A nanobody on the face of a nitroreductase

What should a binder offer a tryptophan? One sits on a helix of our target, a nitroreductase from the Mycobacteriales, with a tyrosine and a second tryptophan on helices nearby, strands carrying an arginine and a glutamine, and a loop with two phenylalanines in a row. The binder is a nanobody, a single antibody domain that reaches its target mostly through three loops, CDR1, CDR2 and CDR3. We change it a residue or two at a time, always starting from the best version so far, which I call the template. Both the structures and the changes in binding are computed predictions; nothing here has been measured.

The target, which may be one domain of a longer protein: MAEKQTPFFISKIAKYLLKPMSQSNSWLYRRTGGRVMGSLGGRDLCLLTTIGRKSGQERTQALLYVADGDDVLLVAAQGGLPKNPMWLLNLRADPHVRIQRGPTTMPMIAHEVDDAERAELWPRLVKHYSGWGQYQSWTDRVIPVVRCTPA
The starting nanobody: QVQLVESGGGSVQAGGSLRLSCAASGKIPSGPVRGWFRQAPGKEREGVAALSSVIGLTYYADSVKGRFTVSLDNAKNTVYLQMNSLKPEDTALYYCAAGPDPDALSLYPEYYDYWGQGTQVTVSA

Co-folded model of the target and the binder:
Amino acid sequence: MAEKQTPFFISKIAKYLLKPMSQSNSWLYRRTGGRVMGSLGGRDLCLLTTIGRKSGQERTQALLYVADGDDVLLVAAQGGLPKNPMWLLNLRADPHVRIQRGPTTMPMIAHEVDDAERAELWPRLVKHYSGWGQYQSWTDRVIPVVRCTPA
Amino acid sequence: QVQLVESGGGSVQAGGSLRLSCAASGKIPSGPVRGWFRQAPGKEREGVAALSSVIGLTYYADSVKGRFTVSLDNAKNTVYLQMNSLKPEDTALYYCAAGPDPDALSLYPEYYDYWGQGTQVTVSA
Repeated sequence: MAEKQTPFFISKIAKYLLKPMSQSNSWLYRRTGGRVMGSLGGRDLCLLTTIGRKSGQERTQALLYVADGDDVLLVAAQGGLPKNPMWLLNLRADPHVRIQRGPTTMPMIAHEVDDAERAELWPRLVKHYSGWGQYQSWTDRVIPVVRCTPA
Repeated sequence: QVQLVESGGGSVQAGGSLRLSCAASGKIPSGPVRGWFRQAPGKEREGVAALSSVIGLTYYADSVKGRFTVSLDNAKNTVYLQMNSLKPEDTALYYCAAGPDPDALSLYPEYYDYWGQGTQVTVSA
């Protein structure tokens, strides 16, 4: 399976994103709680909050996302490993999630798209971030795509 | 076998700075997410910062936002934590960690597979 060894060549651009955040105390930064200041080639992070399937407690992670109108698309790549990320397992158990983009947090309903919708979305997703295409090539698992819609 | 080794800890007065390093040896399978965690005496281990080396994005705990900066030197496979404006409440054993998902940054320990032994940071009033 993981036959390709992609060098971390691309990660050299990480230095452009690591400038310290301003000590500005705008209420938006305080309300966003650890918001990532990431915008790299039009790629942004959102904060996804799921309900832990075992604990019942909220779990918040910063994820790459793709906007589709009012919807949010997420890719459960797990770096091309043959297993699903915990956040996917959480939202399978309880699809009620919250997604924060910038200052705005919205309750949303998550669902995995079917094969036909995935086939339509996948080229757009890979154009947005080619790494997802690489991850898919490293695994026999069909990497799930999740569409989140406003609740 | 993967090894993560922290260094750069020490004692400093409040308002001071320290830079922690975390060198990784061995192959970390699809684990380009690096995290920094800390544990003060009598407290639970808490996430401080995370970085994806693949997409170059970072995520910080509120308590350190604006004061700490995580960075990576890919050539040396070493992640750094620059800690500025240190406060006594930053006193803790600091751990680096590595996780498998380059697209999801987490401050929760269960998302990380590999851990260092820790380096002590002590901030006096």

Residues are numbered straight along each chain. The helix tryptophan is W132 of the target, and in the starting model the binder's D103, in CDR3, hydrogen-bonds to it. Nearby in CDR3, the binder's E110 forms a salt bridge with the target's R59, and Y108 packs on R59 and T60. In CDR2, the binder's Y59 packs on the target's L47 and A62.

What do R34I, in CDR1, and S53D, in CDR2, do together to the strength of the complex? They strengthen it greatly, the model predicts, and both are carried forward. Before the edits, neither R34 nor S53 holds a steady contact with the target. Afterwards I34 packs on the target's F8 and F9, while D53 packs on F9 and its side chain hydrogen-bonds to the backbone of I10. The whole pose shifts too, bringing the binder's V2, A24 and I28 onto F8, though P102 lets go of G79. A likely reason is that a nonpolar side chain suits two phenylalanines better than a charged one does, but the edits arrive together, so the credit stays shared.

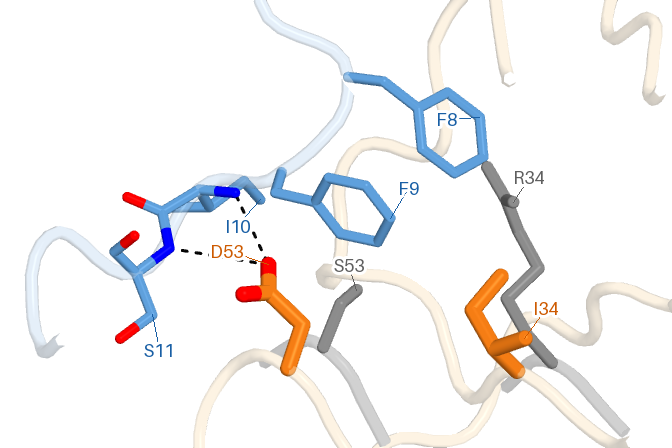
Close-up of R34I and S53D near the target's F8, F9, I10 and S11, with the old side chains in gray, the new ones in orange and the target's residues in blue. In every panel, a dashed line is a polar contact in that particular model; the text goes by what most predictions agree on, which may be fewer bonds.

Next, compare the P29G, I55S variant with the template: which is predicted to bind the target more tightly? The template, by a wide margin, so it stays. In the template, P29 of CDR1 packs on the target's W138, and I55 of CDR2 packs on Y129. For the variant the model finds no arrangement it trusts, so there are no new contacts to read. Both edits strip away nonpolar surface that was resting on an aromatic ring, which may be the trouble. Which edit does more harm we can't tell.

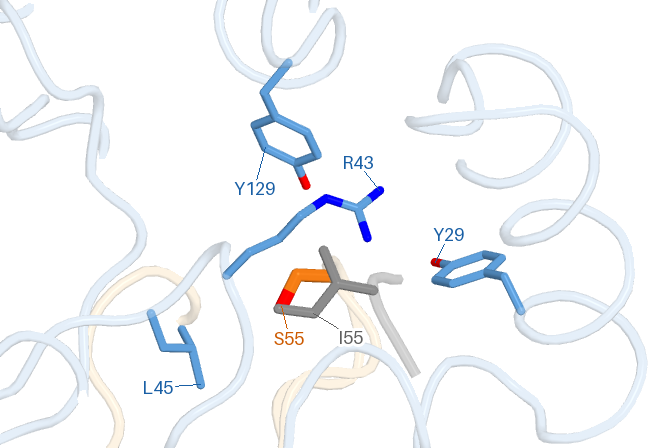
I55S in CDR2, with the target's Y29, R43, L45 and Y129.

Would ordering G56R give me a better binder than I have now? No, a much worse one is expected, and the template is kept. G56 sits in CDR2 and only grazes the target's L18. The arginine that replaces it comes close to the target's R43, and the pose shifts: V2, A24 and I28 all lose their packing on F8, while P102 regains G79. Two positive charges brought together repel, and that may be what pushes the binder out of place.

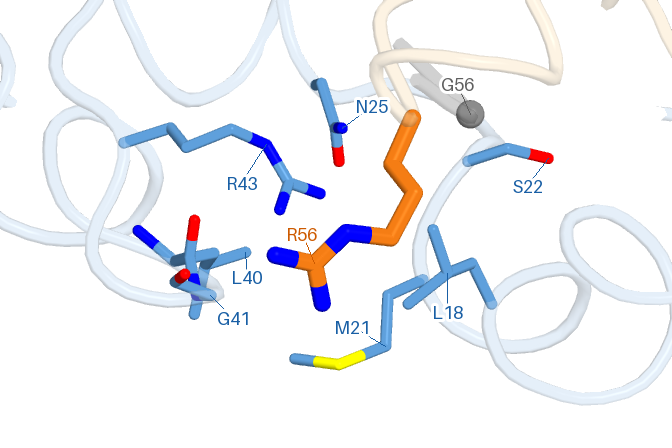
G56R, with the old binder laid onto the new pose, beside the target's L18, M21, S22, N25, L40, G41 and R43.

So if I introduce I55L, does binding go down? No, the prediction is that it goes up, and L55 joins the template. Isoleucine and leucine are the same size and equally nonpolar, differing only in where they branch, and both pack on the target's Y129. The contacts at this position therefore don't explain the gain. The visible differences lie elsewhere: the binder's K27 now reaches the backbone of P7 with a side-chain hydrogen bond, and D53 forms a salt bridge with the target's K15, while I28 loses F8. Perhaps the new branching lets the loop settle slightly differently.

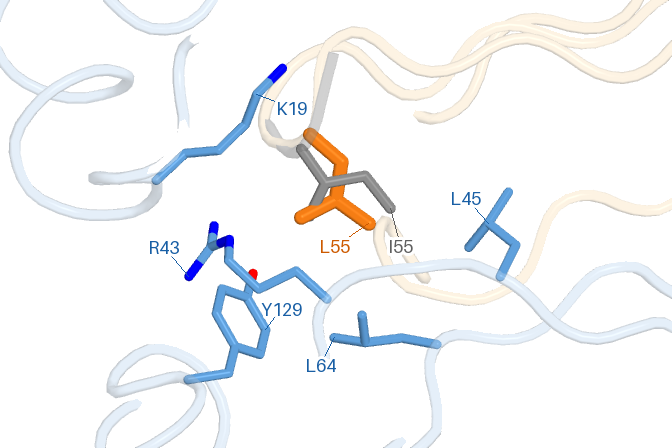
I55L in CDR2, with the target's K19, R43, L45, L64 and Y129.

What do D103L and Y111D, both in CDR3, do to the strength of the complex? They are predicted to strengthen it, and both go forward. D103 pairs backbone to backbone with the target's L64, packs on it, and hydrogen-bonds to W132. L103 keeps the pairing and the packing, gives up the bond to W132, and packs on W132 and Y129 instead. At 111, the tyrosine's hydrogen bonds to Q61 and to the backbone of W87 disappear, and the aspartate only brushes Q61 and M86. P102 also loses Y135. The leucine probably suits this nonpolar, aromatic patch, but with two edits at once that remains a guess.

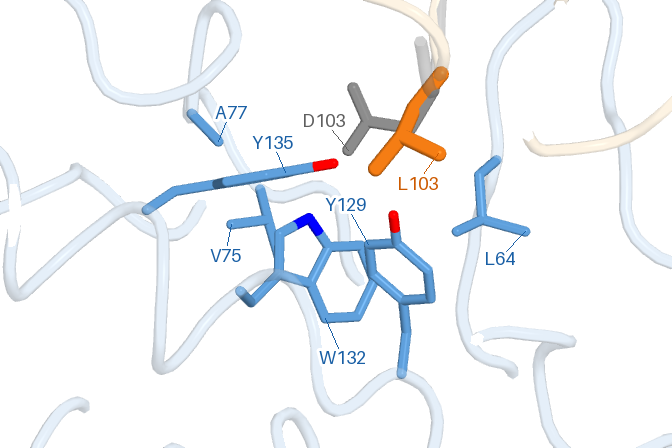
D103L in CDR3, with the target's L64, V75, A77, Y129, W132 and Y135.

Compare the L57A, A104S variant with the template: which is the tighter binder in the model's view? The variant, and it becomes the template. L57, in CDR2, packs on the target's G41 and L45; the alanine merely grazes M37, G38 and L45. In CDR3, A104 has only light contact with A62 and L63, whereas S104 hydrogen-bonds to Q61. Around them, L55 now packs on L45 and L64, and L105 on A62, at the cost of L55's packing on P20 and the salt bridge between D53 and K15. The smaller alanine may leave L55 room to reach L45, though neither edit has been tried alone.

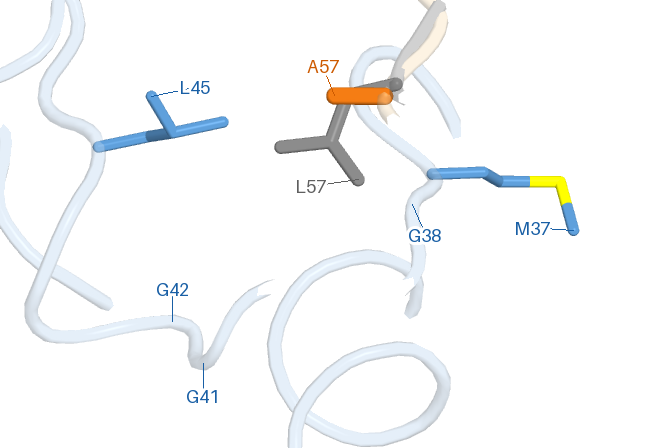
L57A in CDR2, with the target's M37, G38, G41, G42 and L45.

Would I get a better binder by ordering S106G with Y108R? No, a far worse one by prediction, and the template stands. Both residues are in CDR3. S106 touches Q61 only lightly, but Y108 packs on the target's R59 and T60 and hydrogen-bonds through its side chain to the backbone of T60. The variant has no pose the model is sure of. The arginine lacks the tyrosine's ring, which may be what that packing needs, but the glycine came along too, so the blame can't be divided.

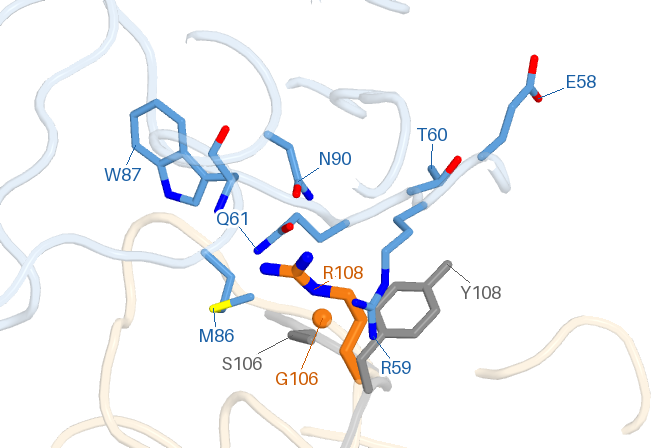
Y108R and S106G laid onto the earlier design's pose, near the target's E58, R59, T60, Q61, M86, W87 and N90.

If I introduce D101F, does binding drop? Yes, sharply, according to the prediction, so D101 stays. This CDR3 aspartate packs on the target's Q78, which the phenylalanine barely meets. Some contacts actually appear, with I28 and I34 on F8 and P102 on Y135, while V54 loses Y129 and Y59 loses A62. A large nonpolar ring is probably a poor partner for a polar glutamine, yet so modest a change in contacts doesn't fully account for so large a fall.

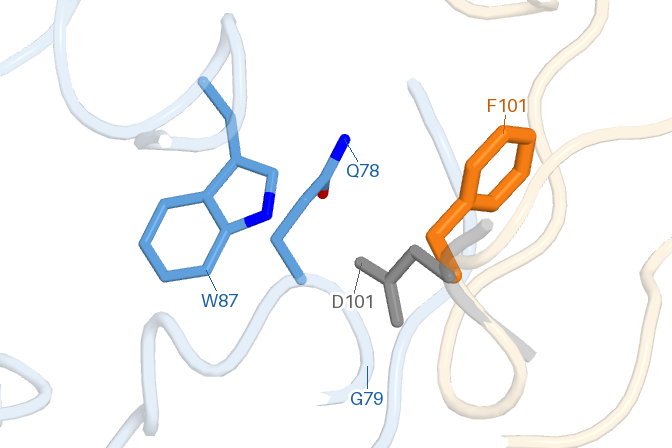
D101F in CDR3, with the target's Q78, G79 and W87.

What does pairing D101S with L105P do to the strength of the complex? It weakens it greatly in the model, and neither edit is kept. The template's D101 packs on Q78; its L105, also in CDR3, packs on the target's A62 and pairs with it backbone to backbone. With the edits, no dependable pose emerges. Proline is badly suited to backbone hydrogen bonding, so losing that pairing is a plausible cause, but the serine at 101 may share in it.

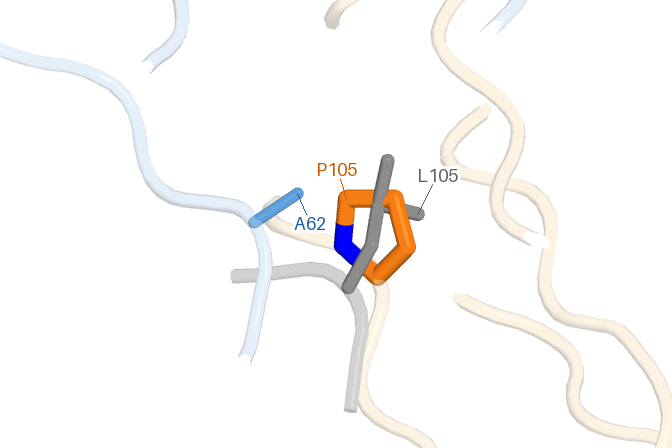
L105P laid onto the earlier design's pose, beside the target's A62.

Compare the G56K variant with the template: which should hold the target more tightly? Neither; they look equivalent, and the template is left as it is. In the present pose G56 pairs backbone to backbone with the target's S39, and K56 keeps that pairing. Elsewhere things roughly balance: S30's backbone bonds to S11 and N74 packs on F9, but K27 sits near the like-charged K12 and Y59 loses A62. Since the contact at 56 is made by the backbone, the side chain may matter less here, provided it meets no clash of charge.

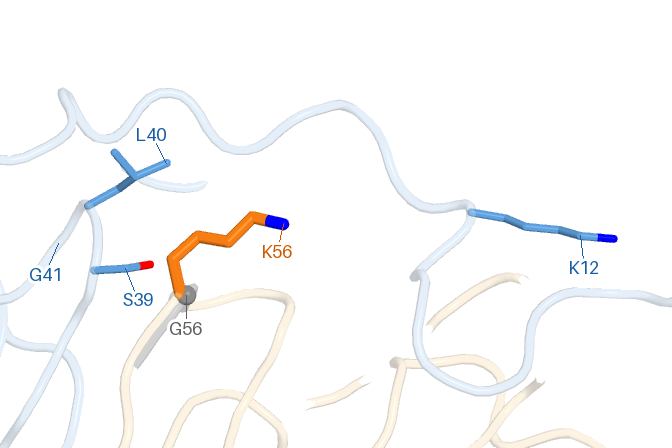
G56K in CDR2, with the target's K12, S39, L40 and G41.

Would D113E give me a better binder than the one in hand? No, an equivalent one is predicted, and D113 stays in the template. Near the end of CDR3, D113 forms a salt bridge with the target's K83, and so does E113. Both side chains carry a negative charge, so the extra length of glutamate seems to make little difference.

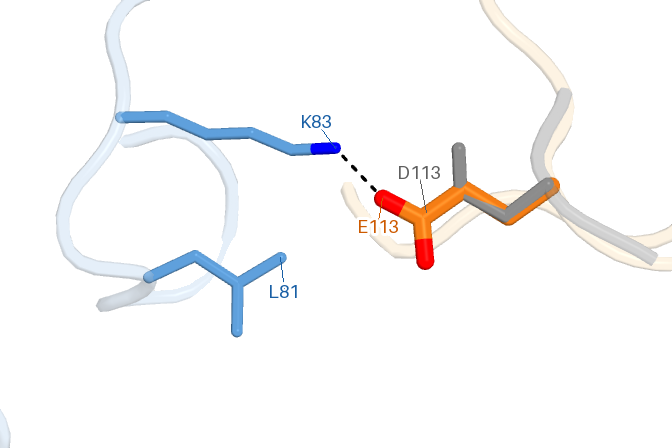
D113E in CDR3, with the target's L81 and K83.

So if I introduce Y108L on its own, does binding hold steady? No, it is expected to fall steeply, and the tyrosine is retained. What goes is the packing on the target's R59 and T60 and the side-chain bond to T60's backbone; the model offers no firm pose in exchange. Leucine is nonpolar and sizeable, but it has neither a ring nor a hydroxyl, and those are probably what this spot uses.

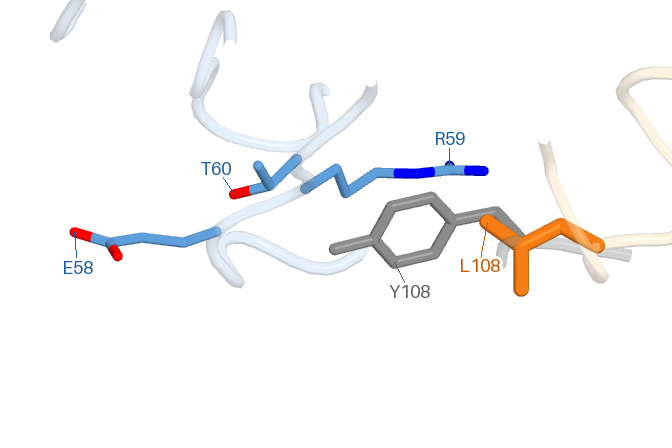
Y108L in CDR3, with the target's E58, R59 and T60.

What do Y108T and D113Y do together to the strength of the complex? They weaken it, by prediction, and the template is unchanged. T108 leaves R59 and T60 and packs on M86. Y113 trades the salt bridge with K83 for a hydrogen bond to Q78 and packing on L81. E110 and D111 gain M86, while V54 loses Y129 and L55 loses L64. Threonine keeps a hydroxyl but not the ring, which may be part of the cost; the lost charge pair at 113 may be another.

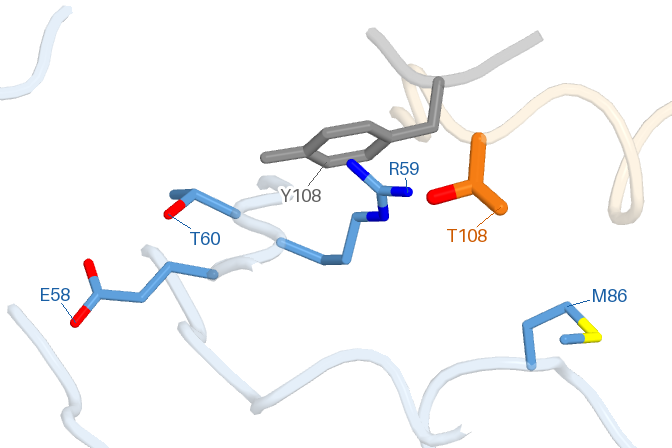
Y108T in CDR3, with the target's E58, R59, T60 and M86.

Compare the S30T variant with the template: which binds better in the prediction? The template does, so S30 remains. This CDR1 serine packs on the target's G79 and Y135. The threonine keeps both and adds W138, so the local contacts look, if anything, richer. The losses are further off: V54 leaves Y129, and N77, in the framework, loses its bond to the backbone of T6 and its packing on P7. The threonine's added bulk might nudge the binder enough to cost those contacts.

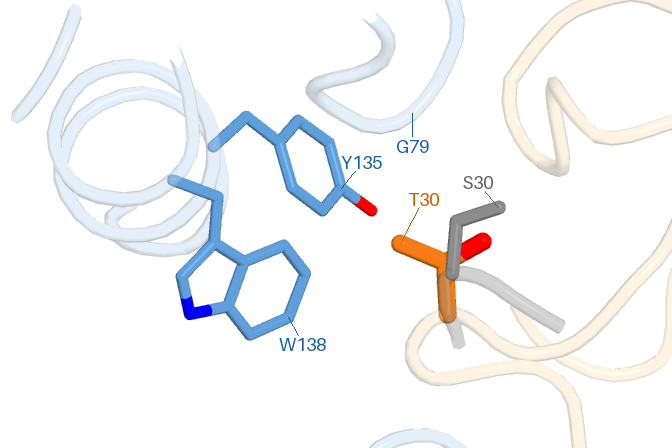
S30T in CDR1, with the target's G79, Y135 and W138.

Would ordering Y59T with D101T improve on what I have? No, the pair is predicted to be far worse, and neither goes forward. Y59, in CDR2, hydrogen-bonds to the target's R35 and packs on R35, V36, L47, Q61 and A62, while D101 packs on Q78. The variant yields no pose worth trusting. Threonine is too small to cover what the tyrosine covers, a likely reason for the fall, though the edit at 101 prevents a clean verdict.

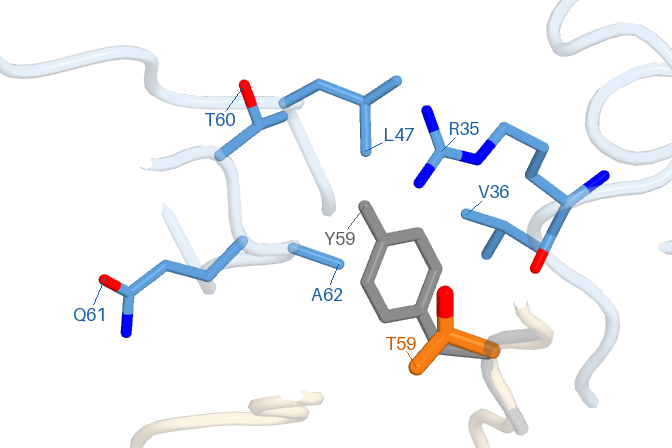
Y59T laid onto the earlier design's pose, with the target's R35, V36, L47, T60, Q61 and A62.

If P102I goes in, does binding go down? Yes, the model has it dropping sharply, and P102 is kept. The odd thing is how little this CDR3 residue touches: the proline grazes the target's G79 and Y135, the isoleucine Y129 and Y135. S104 gains a side-chain bond to A62's backbone and S106 packs on Q61, but L55 loses L64, Y59 loses A62 and Y108 loses T60. Proline is unusually rigid, so it may help to hold the loop in shape, though the contacts alone don't prove it.

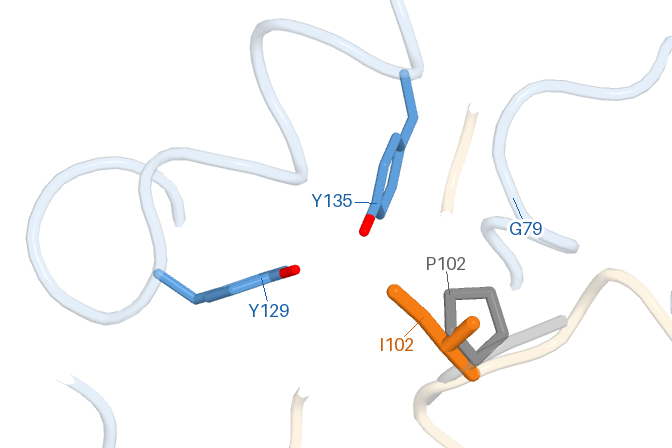
P102I in CDR3, with the target's G79, Y129 and Y135.

What does S30F, joined with G56V, do to the strength of the complex? It is predicted to weaken it, and the template stays. F30 packs on W138 but gives up G79 and Y135. V56 loses the backbone pairing with S39 and only skims M37, G38, S39 and L40. G66's backbone gains a bond to Y29, while N77 loses its bonds to the backbones of T6 and F8 and its packing on P7. The lost pairing at 56 may contribute, but the two edits can't be separated.

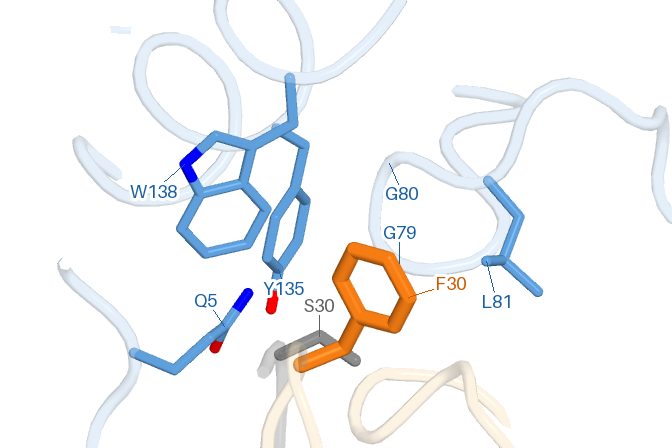
S30F in CDR1, with the target's Q5, G79, G80, L81, Y135 and W138.

The best design overall is therefore the one carrying R34I, S53D, I55L, L57A, D103L, A104S and Y111D, predicted to bind far more strongly than the starting nanobody.
Its sequence: QVQLVESGGGSVQAGGSLRLSCAASGKIPSGPVIGWFRQAPGKEREGVAALSDVLGATYYADSVKGRFTVSLDNAKNTVYLQMNSLKPEDTALYYCAAGPDPLSLSLYPEDYDYWGQGTQVTVSA

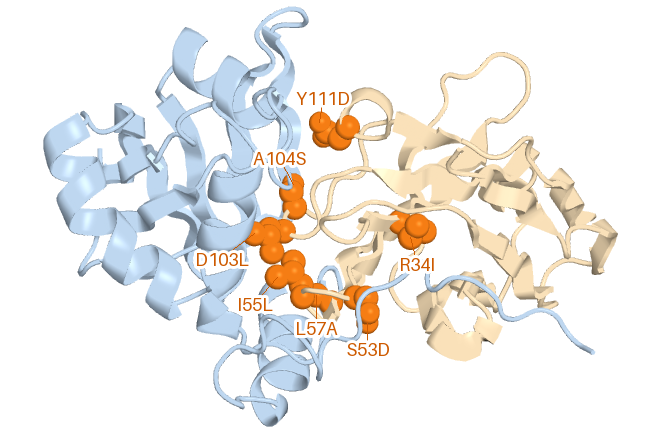
The whole final complex, with the target in pale blue, the binder in pale orange, and the side chains that differ from the start as orange spheres.

What, then, does this target want from a binder? The predictions favor nonpolar side chains against F8 and F9, where V2, A24, P32 and I34 now pack, and an aspartate at 53, though 34 and 53 were only changed together. They favor leucine at 55, and a leucine at 103 among L64, Y129 and W132, with the caution that Y111D came with it. Alanine at 57 and serine at 104 are favored as a pair.

Two tyrosines look hard to replace. At 108, arginine, leucine and threonine all fare worse, and leucine does so alone. At 59, threonine fares badly, but only in company. Aspartate is favored at 101, where phenylalanine alone is costly, and a negative charge at 113 facing K83, where aspartate and glutamate are equals. E110, bonded to R59, was never varied.

Keep the proline at 102 and the serine at 30. Leave L105 able to pair with A62, and avoid proline there. At 56, glycine or lysine will do, but arginine is to be avoided. The broad lesson is to match nonpolar to nonpolar and charge to opposite charge, and to protect the backbone pairings, because an edit that looks harmless where it sits can still cost contacts elsewhere.